# Fitting a Minibinder to a Tepidiphilus Response Regulator

A patch of leucines bordered by charged residues poses a double problem: a binder must cover the nonpolar side chains without stranding the nearby charges away from water or a partner. The target here, a Fis family bacterial regulatory protein with a response regulator receiver domain from Tepidiphilus, presented such a site.

Target sequence: MPRALLIDDEPDLRTLLTLALHRHGWQADAVGDCAGARRVLDDTATPYHLILTDLRLPDGNGLDLVRHARERRPLTPVVVLTAYGDIDTAVQAVKLGAHDFLTKPLRIERLAQLLEGFAQCPPDQDAPVDPAALRAALERNRWNQSRTARELGWTLAKLRYWMQRLGLTQ

Starting binder, 70 residues: NIEEDIKLLKKFLKSLAKRHPEYREEIEEALAKHEDSGADSEKYFKDLLSAFAKIFRNPDIQELIKQFFQ

Backbone model:
Amino acid sequence: MPRALLIDDEPDLRTLLTLALHRHGWQADAVGDCAGARRVLDDTATPYHLILTDLRLPDGNGLDLVRHARERRPLTPVVVLTAYGDIDTAVQAVKLGAHDFLTKPLRIERLAQLLEGFAQCPPDQDAPVDPAALRAALERNRWNQSRTARELGWTLAKLRYWMQRLGLTQ
Amino acid sequence: NIEEDIKLLKKFLKSLAKRHPEYREEIEEALAKHEDSGADSEKYFKDLLSAFAKIFRNPDIQELIKQFFQ
Repeated sequence: MPRALLIDDEPDLRTLLTLALHRHGWQADAVGDCAGARRVLDDTATPYHLILTDLRLPDGNGLDLVRHARERRPLTPVVVLTAYGDIDTAVQAVKLGAHDFLTKPLRIERLAQLLEGFAQCPPDQDAPVDPAALRAALERNRWNQSRTARELGWTLAKLRYWMQRLGLTQ
Repeated sequence: NIEEDIKLLKKFLKSLAKRHPEYREEIEEALAKHEDSGADSEKYFKDLLSAFAKIFRNPDIQELIKQFFQ
């Protein structure tokens, strides 16, 4: 069962997001500040398929937390939760390696699309993928993703994950 | 697992009743319904959410609650 880490300082929002994740077949751990988040990120005994984090936390700036998460869990995607007024900071987080951002108030449809995509690509699997070998497979299949995934014996979600991770575009 | 979600929501509502005494009676009434609701856990879950929806002024929270009723 896929597991997410929620990082947001509003306890009522943490509870409701946990319930939303449960209804989509995910487990969730939730923390309310940077110190708690760092402790969980540093304890690699619990693998996460996704990190959802606010950038405004009571004890620090979430950009440093995004950087820390990318260092400690380089295969775990990070998605930023942002209010409308914080979109410039969310773009900075994406430039630091966050996978995407979602605006508040959260739309369940948008969350469900993210969860479906990340549930198929557990971050702790397999030896590192060779970018040149993946590019060659894409070129052999004329960049048809479904055919490339079948050739490699991968799910389509795994192929899309590694294409994005390695920056491979046609 | 709806039963785990009900337990989490009940714990949260008990905390909320302490923080908002003006809604304590409504919250406690909703919590008591669990023992009387019978087998329909999904309906009980939605009744609990409805009981505290009026307390929240945070639009992020209200939007999430609204989506649970769809």

All structures and outcomes described here were computed, and remain plausible predictions that no measurement has confirmed.

Target L13, L16, L19, A20 and I108 formed the nonpolar centre, bordered by acidic E10 and D12, by H22 and R23, and by the loop from K104 to R107. The binder engaged this site through helices 1, 3 and 4. Each mutant was made from the running best and compared with it, and its mutations were carried forward only if it replaced that design.

## D5T

Binder D5, in helix 1, lay against target L19 and H22 and hydrogen-bonded to the histidine. The D5T variant was predicted to bind the target worse. The threonine could not be placed reliably, so loss of the aspartate's hydrogen bond was only a tentative explanation.

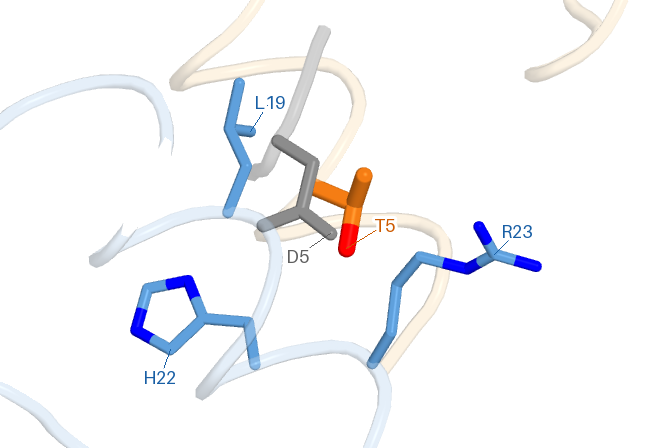
D5T near target L19, H22 and R23, with the old side chain gray, the new one orange and target residues blue. Throughout, dashed lines are the polar contacts of just the one model drawn; the text goes by what most predictions agree on, which may be fewer bonds.

## F56N

Binder F56, in a loop, rested its ring on target D12. The affinity prediction for F56N was an improvement over the starting design, and the mutation was kept. Asparagine hydrogen-bonded to D12 and binder F68 reached target I108, although binder R19 lost its salt bridge to D12. A smaller side chain probably suited this acidic edge better than an aromatic ring.

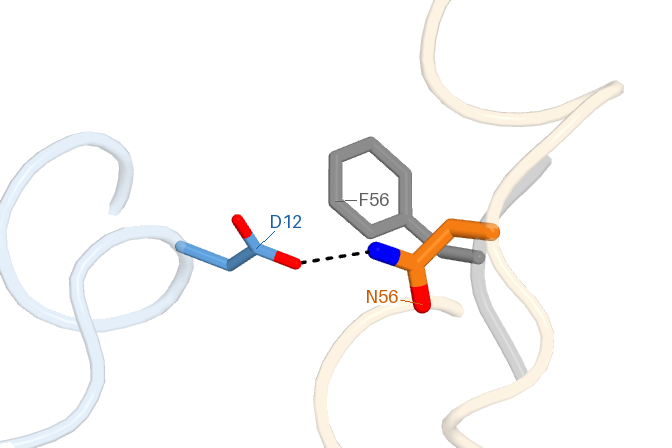
F56N beside target D12.

## L8I

Binder L8, in helix 1, touched target T18 and L19. The L8I variant gained predicted affinity and became the running best. Isoleucine retained only the L19 contact, so the contacts did not explain the gain.

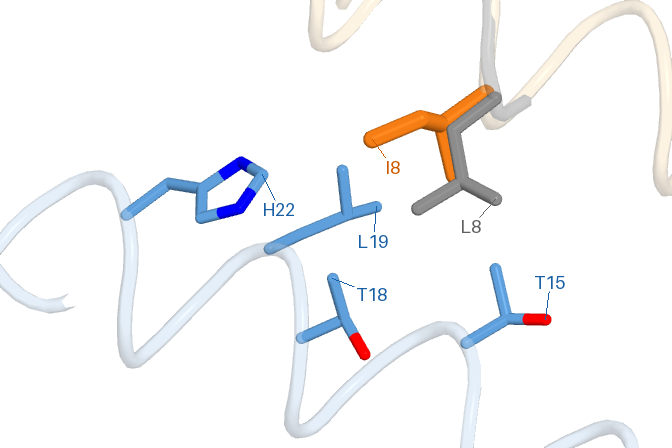
L8I with target T15, T18, L19 and H22.

## L64H

Binder L64, in helix 4, sat against target L16 and I108. The L64H variant was expected to bind less strongly than the running best. Histidine instead met target L13, P105 and L106, hydrogen-bonding to the L106 backbone, while binder D60 left P105. The new bond apparently did not repay the loss of leucine's fit in the nonpolar centre.

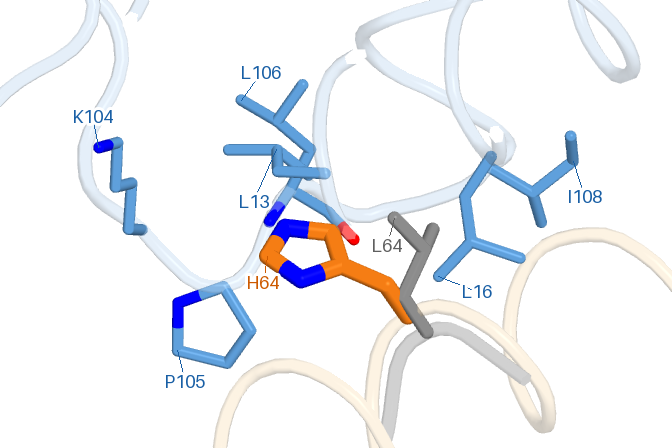
L64H among target L13, L16, P105, L106 and I108.

## D5F

Binder D5 still contacted target L19 and held its hydrogen bond to H22. The D5F variant was predicted to bind the target far worse. Phenylalanine spread over target L19, H22 and R23, but the hydrogen bond disappeared, as did the salt bridge from binder E42 to R23. Together with D5T, this suggested that aspartate's polar pairing mattered more here than covering extra surface.

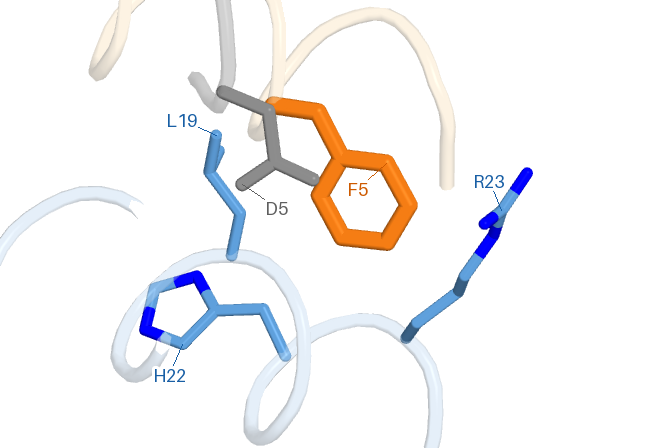
D5F with target L19, H22 and R23.

## F52N + I61R

Binder F52, in helix 3, covered target D12 and L16, while I61, in helix 4, touched both of these and L13. The affinity prediction for F52N + I61R was a steep decline from the running best. N52 only grazed target L16. R61 formed salt bridges with target E10 and D12, but binder L64 lost target I108 and binder Q67 lost its bond to the L106 backbone. Lost packing may have outweighed the new charge pairs, though neither mutation was tested alone.

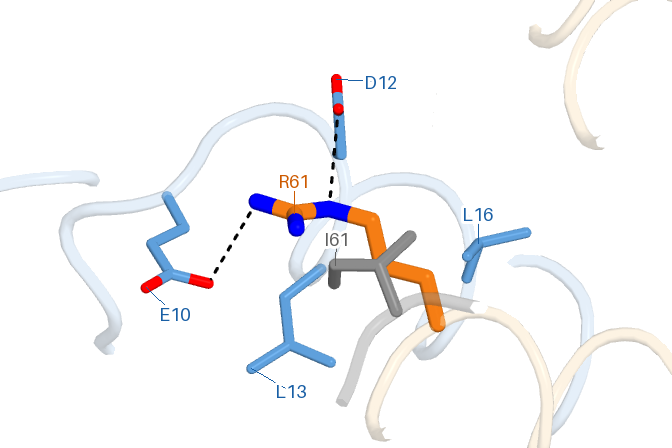
I61R with target E10, D12, L13 and L16.

## E4M + I61N

Binder E4, in helix 1, only brushed target H22, and I61 lay on target D12, L13 and L16. The E4M + I61N variant gained affinity in the model, and both mutations were carried forward. M4 remained marginal, whereas N61 hydrogen-bonded to target E10 and still touched L16. A small neutral amide may have suited this boundary between acidic and nonpolar surface, but methionine could also have contributed.

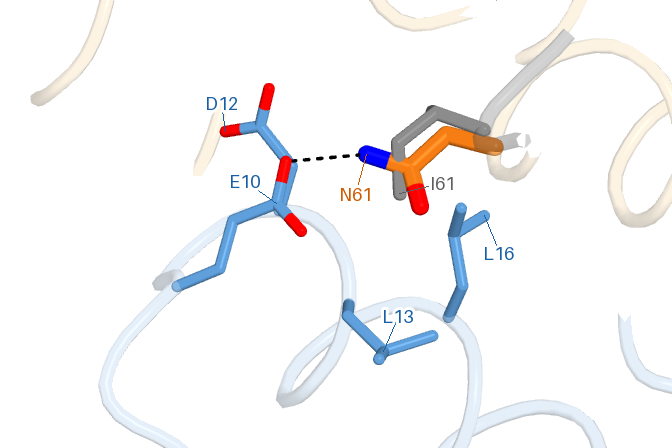
I61N with target E10, D12, L13 and L16.

## K18R + Y23H + F68L

Binder K18 in helix 1 and Y23 in helix 2 had no lasting target contacts, whereas F68 in helix 4 spanned target L19, A20, R23 and I108. The triple mutant was expected to bind much less strongly than the running best. R18 and H23 stayed off the target, L68 fell short of I108, and binder Q67 lost target R107. Leucine's shorter reach was a plausible cause, although effects of the other mutations on the fold could not be excluded.

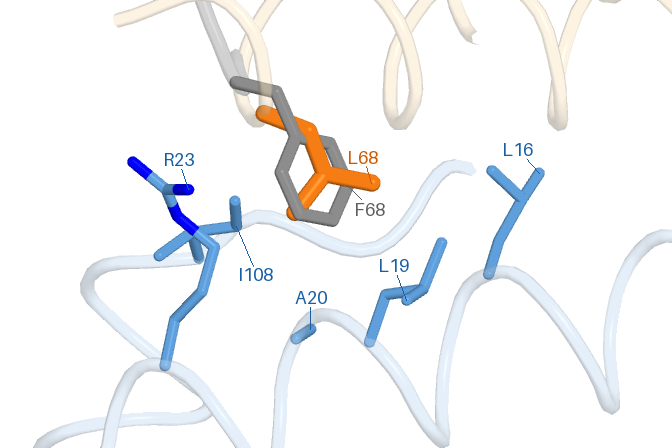
F68L with target L16, L19, A20, R23 and I108.

## D60W + Q67D

In helix 4, binder D60 touched target K104 and P105, while Q67 lay along target R107 and I108 and hydrogen-bonded to the backbone of L106 and I108. The D60W + Q67D variant was predicted to bind the target worse. Tryptophan added target A83, but D67 kept only the I108 interactions, and binder L64 and F68 both lost I108. Glutamine can both donate and accept hydrogen bonds, whereas the shorter aspartate normally only accepts them, which may have contributed to the decline.

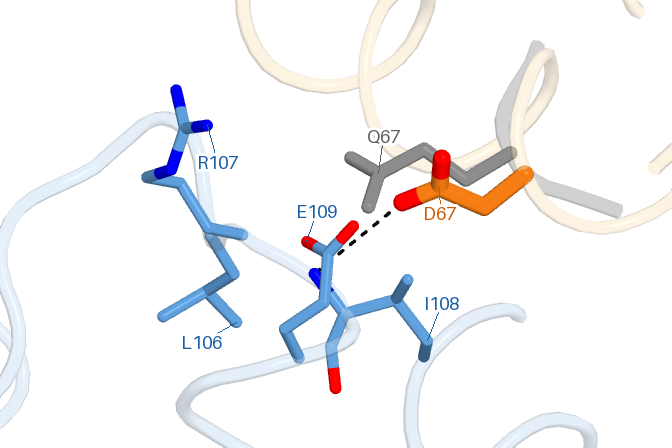
Q67D beside target L106, R107, I108 and E109.

## L16H + F68L

Binder L16, in helix 1, had no persistent target partner, and F68 reached across target L19, A20, R23 and I108. The affinity prediction for L16H + F68L was a decline from the running best. H16 found no partner either. L68 bonded to target R23 through backbone but again missed I108, and binder D60, E63 and Q67 each lost an interaction with the target loop. The recurrence cast suspicion on F68L without isolating it.

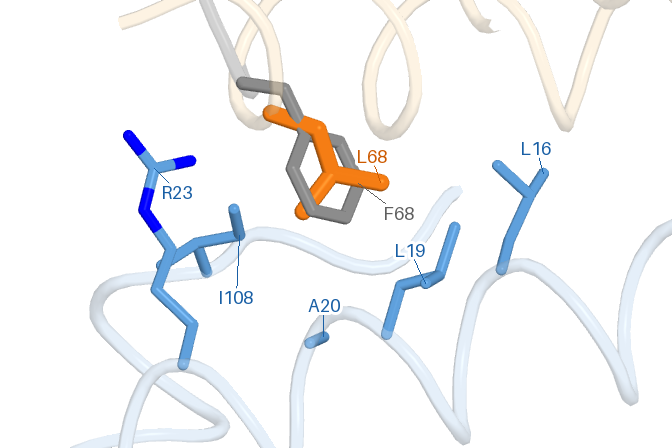
F68L among target L16, L19, A20, R23 and I108.

## E42Y + N58Q

Binder E42, in helix 3, formed a salt bridge with target R23, and loop residue N58 hydrogen-bonded to target E10. The E42Y + N58Q variant suffered a large loss of predicted affinity. Tyrosine made no stable contact, and glutamine scarcely met E10. Either lost interaction could have mattered; glutamine offered the same amide as asparagine, but its extra methylene probably misplaced it.

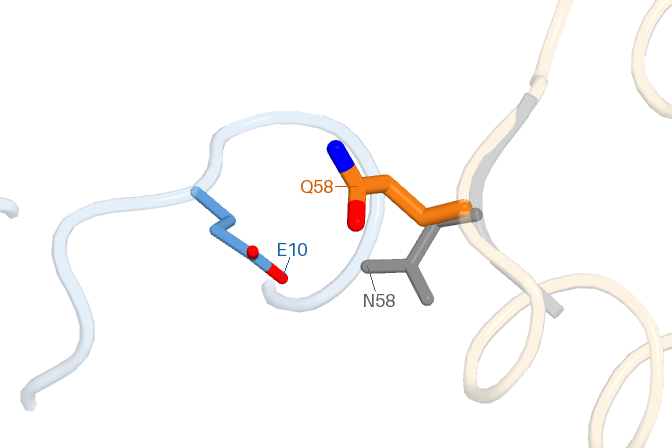
N58Q near target E10.

## N1S

Binder N1, at the amino terminus, did not engage the target. The N1S variant was expected to bind about as strongly as the running best and was not retained. Serine also made no lasting contact, consistent with a position outside the interface.

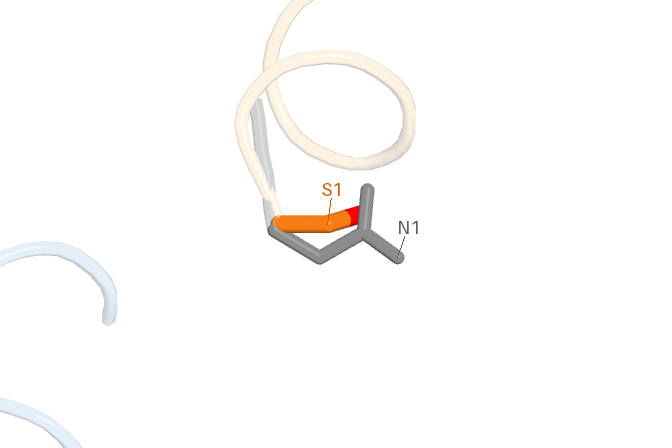
N1S, with no target residue close enough to be drawn.

## F45E + F68M

Binder F45, in helix 3, shared target L19 and R23 with F68, which also touched A20 and I108. The F45E + F68M variant was predicted to bind the target far worse. E45 left L19 and paired with R23, while binder E42 lost that same salt bridge. M68 lost target A20 and I108. The mutant seemed to have surrendered nonpolar coverage merely to exchange one charge pair for another.

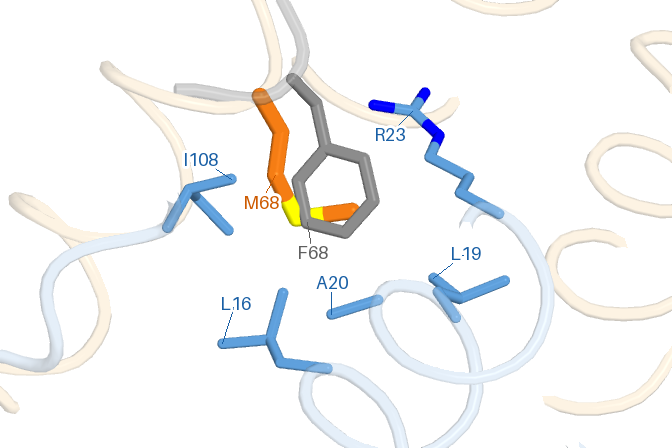
F68M with target L16, L19, A20, R23 and I108.

## E63D + F68W

In helix 4, binder E63 leaned on target P105, and F68 covered target L19, A20, R23 and I108. The affinity prediction for E63D + F68W was a large decline from the running best. D63 lost P105. Tryptophan shifted toward target L16, L17, L106 and L111, and binder F69 took over L19 and R23. Binder L64 lost target I108 and Q67 its bond to L106, suggesting that the larger ring disturbed its neighbours, though E63D may have shared the blame.

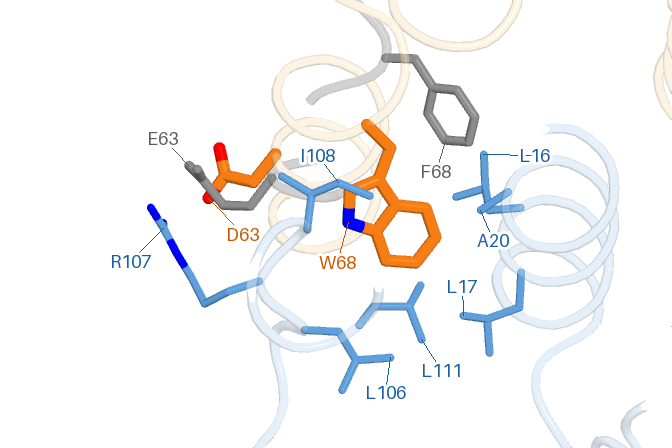
F68W and E63D with target L16, L17, A20, L106, I108 and L111.

## I8L + L64F

Binder I8 touched target L19, and L64 touched target L16 and I108. The I8L + L64F variant lost predicted affinity. L8 regained target T18, and F64 added target L13, L17 and L106, so broader contact did not mean improvement. Because I8L reversed an earlier gain, the decline could not be assigned to phenylalanine.

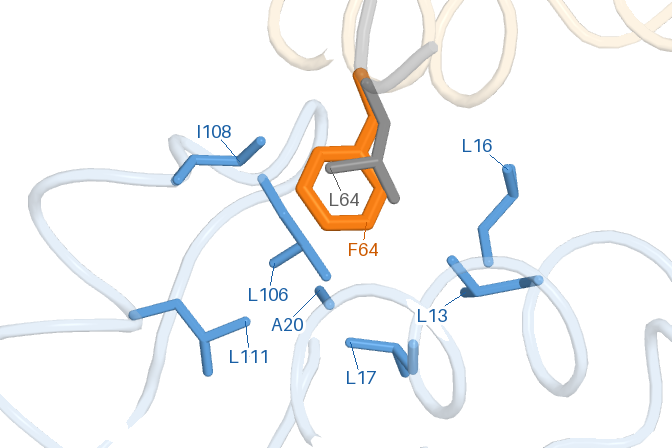
L64F among target L13, L16, L17, L106 and I108.

## F12A + N56V

Binder F12, in helix 1, covered target P11, D12 and T15, and loop residue N56 hydrogen-bonded to D12. The F12A + N56V variant was expected to bind more strongly than the running best, which it replaced. Alanine touched only T15, valine rested against D12, and binder R19 recovered its salt bridge to D12. Removing the ring may have opened the carboxylate to a charged partner. The N56 hydrogen bond was evidently dispensable in this combination.

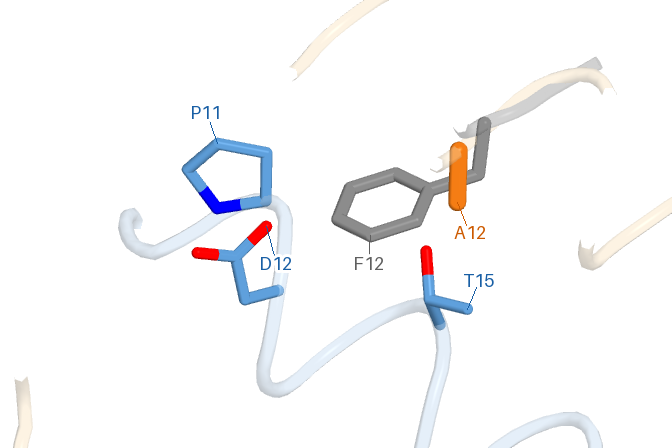
F12A with target P11, D12 and T15.

## S15R + L16H + A51V

Binder S15 in helix 1 and A51 in helix 3 lacked consistent target contacts, and binder L16 now just skimmed target D12. The triple mutant was predicted to bind the target better and was kept. R15 lay against target P11 and formed a salt bridge with D12 in place of binder R19. H16 hydrogen-bonded to D12, while V51 stayed off the target. The new partners for D12 probably helped, though no mutation was isolated. H16 had found no partner in the earlier mutant that still carried F12, hinting that its role depended on its neighbours.

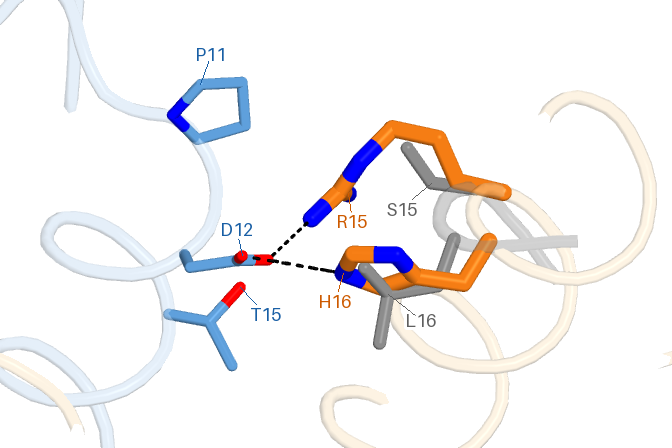
S15R and L16H with target P11, D12 and T15.

## E4M + L8I + F12A + S15R + L16H + A51V + F56V + I61N

This combination was the overall best, with predicted binding far better than that of the starting design and a confidently modelled interface.

Final sequence: NIEMDIKILKKALKRHAKRHPEYREEIEEALAKHEDSGADSEKYFKDLLSVFAKIVRNPDNQELIKQFFQ

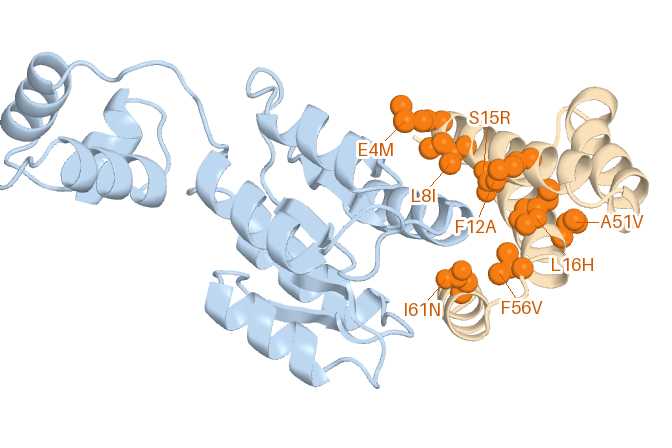
The final complex, with the target pale blue, the binder pale orange and side chains that differ from the start as orange spheres.

## What the target wanted from a binder

The predictions favored a nonpolar core, with binder I8 and F45 on target L19, binder F52, L64 and I65 on target L16, and binder F68 stretching from L19 to I108. Every mutant that replaced L64 or F68 fared worse, although only L64H was tested alone.

Around that core, they favored well-placed polar groups: binder D5 for target H22, N58 for target E10, and Q67 for the backbone of target L106 and I108. Near target D12, the preferred combination had modest side chains at binder positions 12, 56 and 61, with R15 and H16 addressing the carboxylate.

The predictions argued against aromatic rings at binder positions 5 and 56, and possibly 12, and against trading core packing for a salt bridge. Larger side chains that added contacts were also disfavored when established hydrogen bonds were lost along the way.